User: The target is an AbrB/MazE/SpoVT family DNA-binding domain-containing protein from Chromatiaceae.

Target sequence: MTDIKIEPDGLLIPPQYIDGLGPTAIVRRIKGGLIVESRDQAQAREELRALVERIRAAVKSDAPSDAEIGAIVDEARTERARRR

Starting minibinder: MKKKKSGKEELQQIFKDALKSDDEKEIKDILKVLKKKKPKEEAIRIALFIFLIALISLLDKVFPEEEQKEFQRKFRKAFEEVFGKKIAKKYLKK

Expert: All structures and binding effects here are computed predictions, not measurements.

User: The first variant has L55A, L59M, P64S and E65Y. Binder Leu55 and Leu59 meet the target's Leu48 patch, Pro64 grazes target Gln41, and Glu65 faces target Asp40. True or false: predicted binding changes very little.

Expert: True, so the starting design remains the incumbent. Binder Ala55 loses most of its contact, Met59 and Ser64 keep their partners, and Tyr65 removes a like-charge pairing. Losses and gains may cancel.

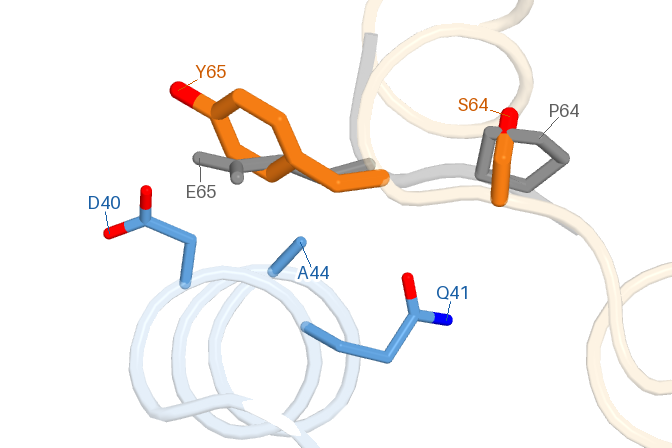
E65Y and P64S near target Asp40, Gln41 and Ala44, with old side chains gray, new ones orange and target residues blue. Here and below, any dashes link polar atoms that lie close in one sampled model; the discussion ignores those that don't recur across predictions.

User: Binder Asp23 forms a salt bridge with target Arg80, and Lys94 skims target Arg54. With D23E and K94R, would the complex be more or less stable?

Expert: About equally stable, as modelled, and neither is kept. Both swaps conserve charge: binder Glu23 retains the bridge, and Arg94 stays peripheral.

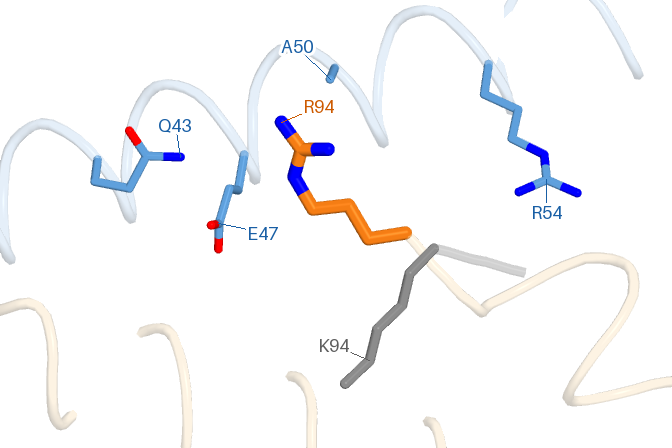
K94R near target Glu47 and Arg54.

User: Binder Lys61 has no steady partner, and Lys94 only brushes the target. Is the K61Q, K94S variant likely to gain or lose affinity?

Expert: Likely neither; predicted affinity holds and the incumbent stays. The replacements are just as uninvolved, suggesting these charges contribute little.

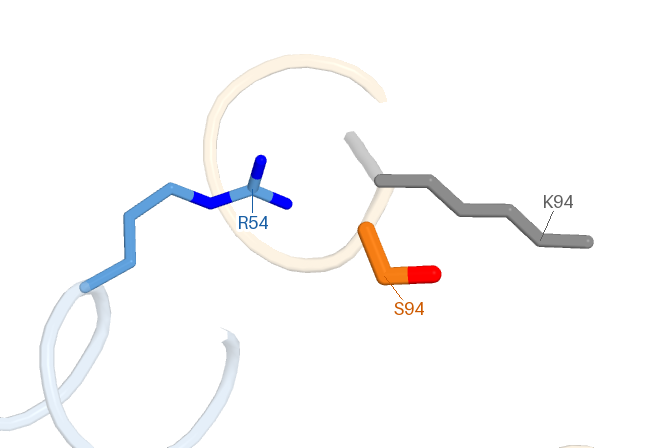
K94S near target Arg54.

User: Binder Lys8 makes a backbone hydrogen bond with target Asp66, Ile30 grazes target Ile72, Leu55 meets target Leu48, Leu51 and Val52, and Glu65 faces target Asp40. Will the target be bound less tightly after K8Q, I30V, L55V and E65L?

Expert: No, equally tightly by prediction, so the incumbent stands. Binder Gln8 keeps the bond and Val30 remains marginal. Val55 no longer reaches target Leu51, perhaps offset by binder Leu65 removing a repulsion.

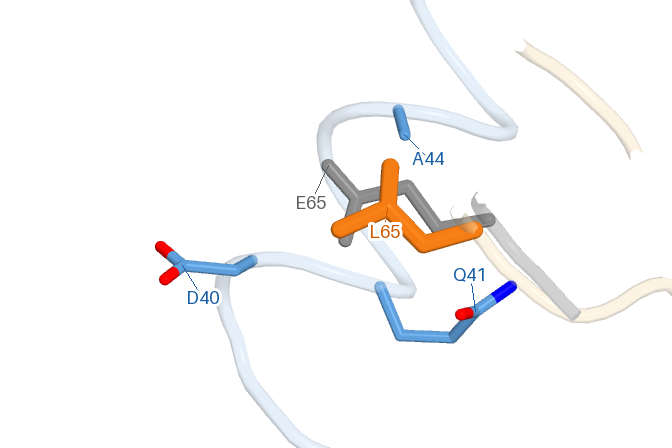
E65L near target Asp40, Gln41 and Ala44.

User: In the binder's third helix, Leu48 grazes target Ile55, while Leu52 rests against target Val52, Ile55 and Arg56. True or false: L48I with L52K changes binding very little.

Expert: False; predicted binding deteriorates sharply, and both are dropped. No reliable arrangement of the complex emerges, so the new contacts are unknown. Lysine plausibly fits badly between hydrophobic residues and an arginine, though its effect is not isolated.

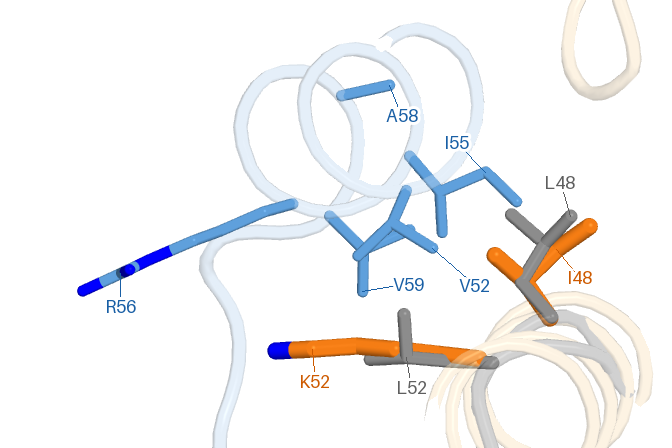
L52K and L48I with target Val52, Ile55, Arg56 and Val59.

User: In that helix, binder Phe49 covers target Val59, Ala63, Pro64 and Ile69, and Leu58 skims target Leu48. Would F49H and L58M make the complex more or less stable?

Expert: More stable in the prediction, making this the incumbent. Binder His49 keeps most of the ring's contacts and hydrogen-bonds to target Ser61 and the backbone of Ser61 and Asp62. A polar ring probably suits this loop, whose backbone groups are available for bonding. Binder Met58 stays marginal, but its contribution cannot be separated.

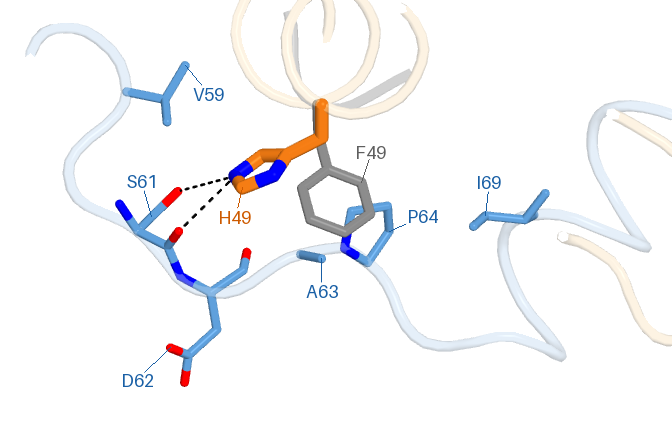
F49H beside target Val59, Ser61, Asp62, Ala63 and Pro64.

User: Binder Ile14 lies against target Val73 and Arg77, and Gln68 against target Leu48. Assess whether I14K with Q68K is likely to gain or lose affinity.

Expert: It is predicted to lose affinity and is discarded. Binder Lys14 bridges to target Asp74 but leaves its former partners, while Lys68 hardly reaches target Leu48. The salt bridge apparently cannot repay the lost packing.

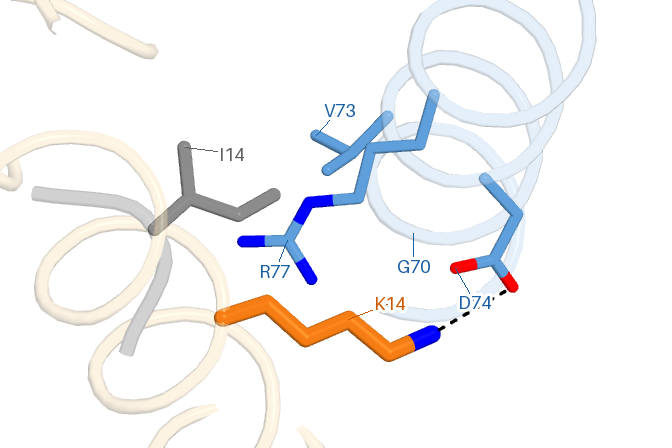
I14K near target Val73, Asp74 and Arg77, with the old binder laid onto the new pose.

User: Consider I14W, K25Y, V33Y and F51L. Binder Ile14 meets target Val73, Lys25 grazes target Arg80, Val33 meets target Ile72, Glu75 and Ala76, and Phe51 covers target Leu51 and Ile55. Will the target be bound less tightly?

Expert: Yes, less tightly as modelled, so the incumbent stays. Binder Trp14 loses target Val73, Tyr33 hydrogen-bonds to target Glu75 but loses Ala76, and binder Leu51 keeps only target Ile55. Binder Tyr25 remains peripheral. Poorer fit at several sites may be responsible.

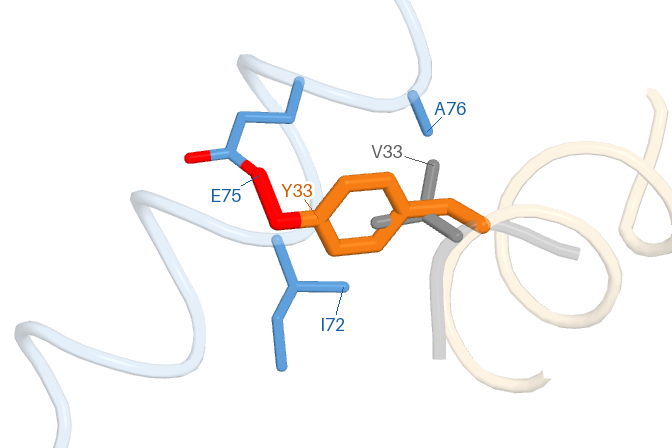
V33Y beside target Ile72, Glu75 and Ala76.

User: Binder Leu34 contacts target Ile72, and Lys94 brushes target Arg54. True or false: L34I with K94Q changes binding very little.

Expert: True, by prediction, and neither is kept. Binder Ile34 preserves the hydrophobic contact, which seems sufficient, while Gln94 has no steady partner.

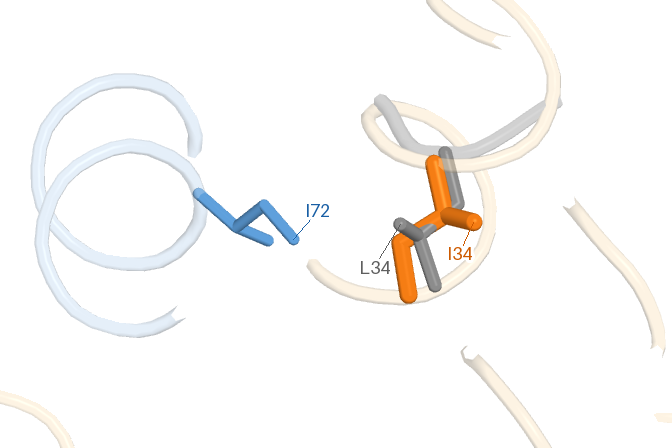
L34I beside target Ile72.

User: Binder Val33 sits against target Ile72, Glu75 and Ala76, and Leu52 against target Val52, Ile55 and Arg56. With V33I and L52D, would the complex be more or less stable?

Expert: Less stable, as computed, so both are dropped. Binder Asp52 bridges to target Arg56 but gives up its hydrophobic partners, and Ile33 loses target Ile72. Like the lysine variant, this suggests binder position 52 needs a nonpolar side chain.

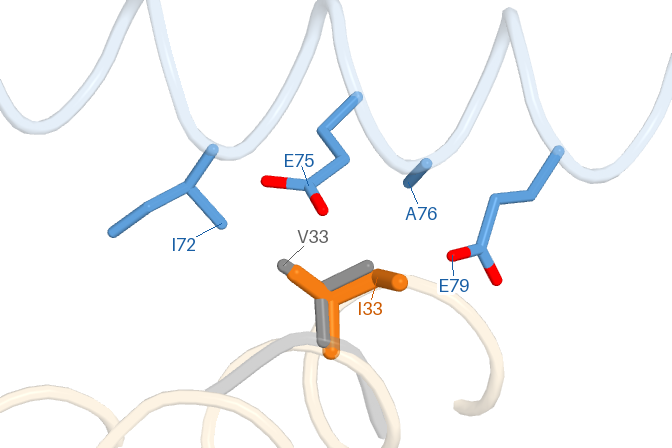
V33I near target Ile72, Glu75, Ala76 and Glu79.

User: Binder Leu34 touches target Ile72, and Glu65 lies near the like-charged target Asp40. Is L34I with E65K likely to gain or lose affinity?

Expert: Likely neither; affinity is expected to hold, leaving the incumbent in place. Binder Ile34 keeps its partner and Lys65 bridges to target Asp40. Losses elsewhere, including binder Glu26's bridge to target Arg77, may offset that.

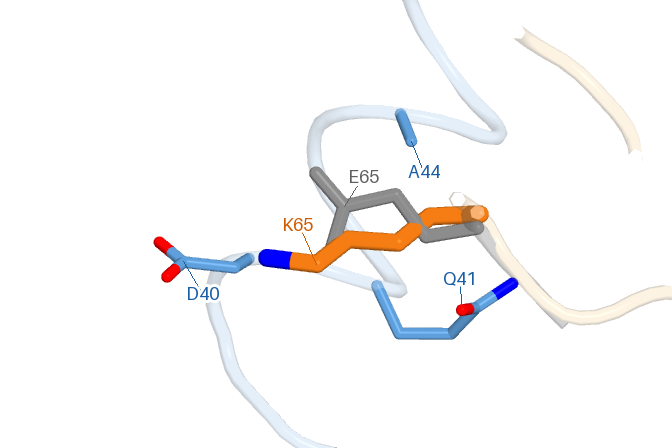
E65K beside target Asp40, Gln41 and Ala44.

User: Now E65K comes with I56E, where binder Ile56 touches target Val52. Will the target be bound less tightly?

Expert: No, equally tightly in the prediction, and the incumbent remains. Binder Glu56 keeps that contact and bridges to target Arg56, while Lys65 pairs with target Asp40. The contacts do not explain the lack of gain, though exposed salt bridges often add little.

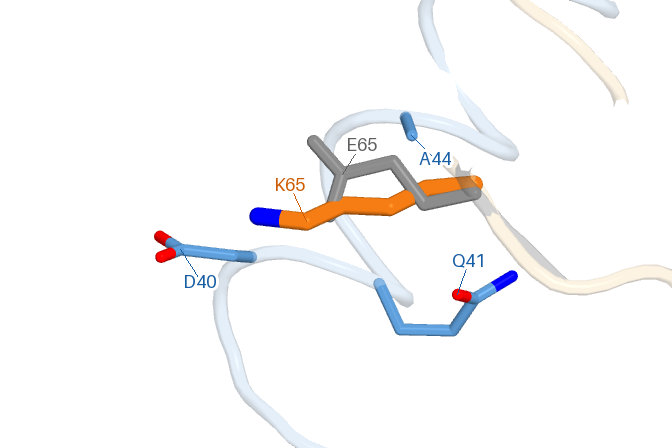
E65K with target Asp40, Gln41 and Ala44.

User: Binder Asp29 bridges to target Arg80 and Arg83, and Lys38 to target Glu68. True or false: D29N and K38Y, together with I56E and E65K, change binding very little.

Expert: True, as modelled; none is kept. Binder Asn29 loses its bridges, Tyr38 hydrogen-bonds to target Glu68, and Lys65 touches target Asp40 without bridging. Binder Glu56 pairs with target Arg56, possibly compensating.

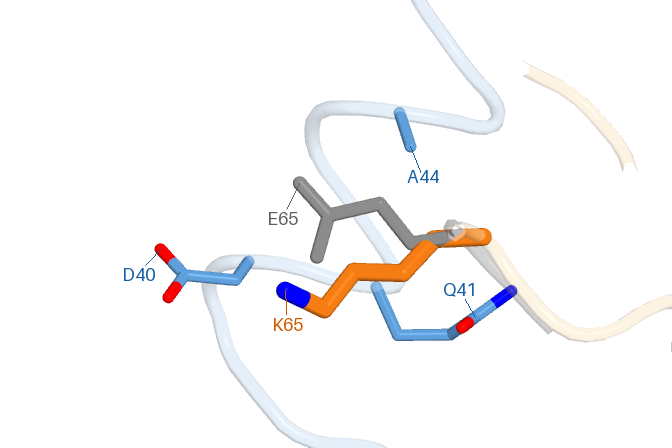
E65K near target Asp40, Gln41 and Ala44.

User: Binder Glu10, in the first helix, sits near target Asp74, and loop residue Val62 grazes target Ile35 and Glu37. Would E10K and V62N make the complex more or less stable?

Expert: More stable by prediction, and this becomes the incumbent. Binder Lys10 turns a repulsion into a salt bridge and leans on target Val73. Binder Asn62 hydrogen-bonds to target Arg28 and settles against Ile35, both in strands. Either swap could account for the gain.

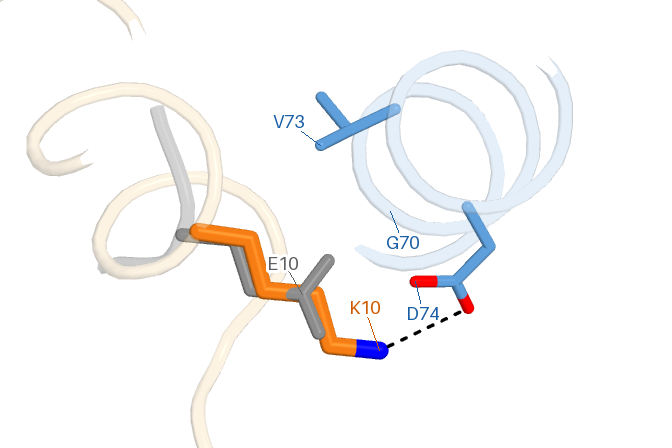
E10K beside target Gly70, Val73 and Asp74.

User: Binder Lys25 now has no steady partner, Leu52 and Leu55 flank target Val52, and Glu65 meets target Gln41 and Ala44. Assess whether K25E, L52I, L55M and E65K are likely to gain or lose affinity.

Expert: They are predicted to gain affinity, and all join the incumbent. Binder Ile52 keeps its partners, Met55 holds target Leu48 and Val52 but loses Leu51, Glu25 brushes target Arg80, and Lys65 bridges to target Asp40. Earlier E65K variants show no predicted gain, so altered hydrophobic fit or the combination may matter.

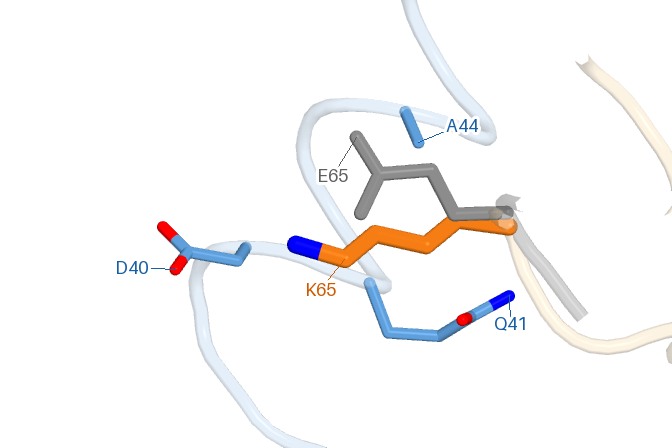
E65K alongside target Asp40, Gln41 and Ala44.

User: Binder Arg45 skims target Val59 and Ser61, while binder Leu59 meets target Arg45, Leu48 and Arg49. Will the target be bound less tightly after R45T and L59W?

Expert: Yes, less tightly as computed, and both are dropped. Binder Thr45 rests on target Val59 and Trp59 keeps the leucine's partners, so the contacts offer no clear explanation. Tryptophan may be too bulky.

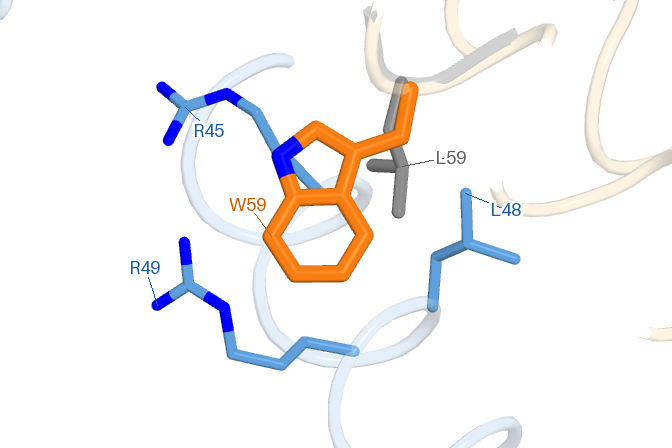
L59W beside target Arg45, Leu48 and Arg49.

User: Binder Asp29 pairs with target Arg80 and Arg83, and Ile30 now lies on target Val73 and Ala76. True or false: D29L with I30V changes binding very little.

Expert: True, in the prediction; the incumbent stands. Binder Val30 makes only light contact, while Leu29 lies along target Ala76, Glu79 and Arg80, perhaps making up for its lost bridges.

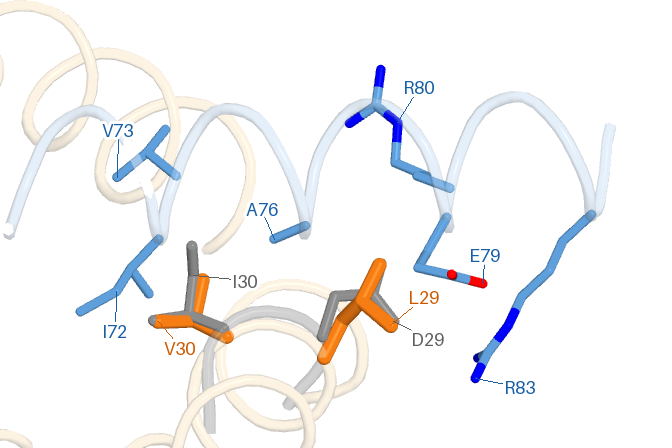
D29L and I30V near target Val73, Ala76, Arg80 and Arg83.

User: Binder Met1 has no steady partner, and binder Arg45 grazes target Val59 and Ser61. With M1N and R45G, would the complex be more or less stable?

Expert: About equally stable, as modelled, and neither is kept. Binder Asn1 stays uninvolved and Gly45 marginal, suggesting the arginine is dispensable here.

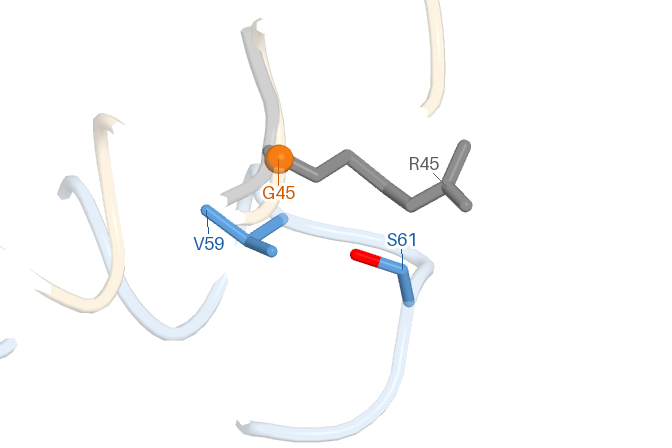
R45G near target Val59 and Ser61.

User: Which design is best overall?

Expert: The incumbent carrying E10K, K25E, F49H, L52I, L55M, L58M, V62N and E65K. It is predicted to bind far better than the start, with a confidently modelled interface.

Final sequence: MKKKKSGKEKLQQIFKDALKSDDEEEIKDILKVLKKKKPKEEAIRIALHIFIIAMISMLDKNFPKEEQKEFQRKFRKAFEEVFGKKIAKKYLKK

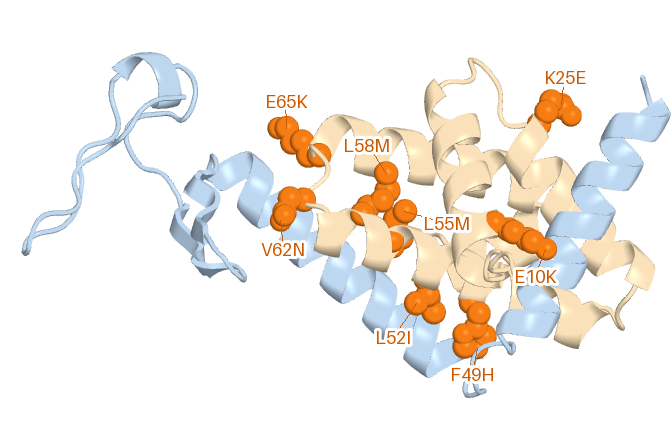
The final complex, with the target pale blue, the binder pale orange and changed side chains as orange spheres.

User: What does this target want from a binder?

Expert: The predictions favor hydrophobic coverage of two helical stretches. Binder Phe51, Ile52, Met55, Ile56 and Leu59 cover target Leu48, Leu51, Val52 and Ile55. Binder Leu11, Ile14, Ile30, Val33 and Leu34 cover target Ile69, Ile72, Val73 and Ala76.

Around these, the favored designs have a hydrogen-bonding ring at binder position 49 for the target's connecting loop, and a small amide at 62 for target Arg28. Lysines at binder positions 10 and 65 complement target Asp74 and Asp40. Each arrives with other swaps, so individual credit is uncertain.

The predictions argue against trading hydrophobic contact for charge at binder positions 14 and 52, even when a salt bridge forms, and suggest caution with large aromatics at 14, 33 and 59. Swaps at the binder's ends appear to offer little.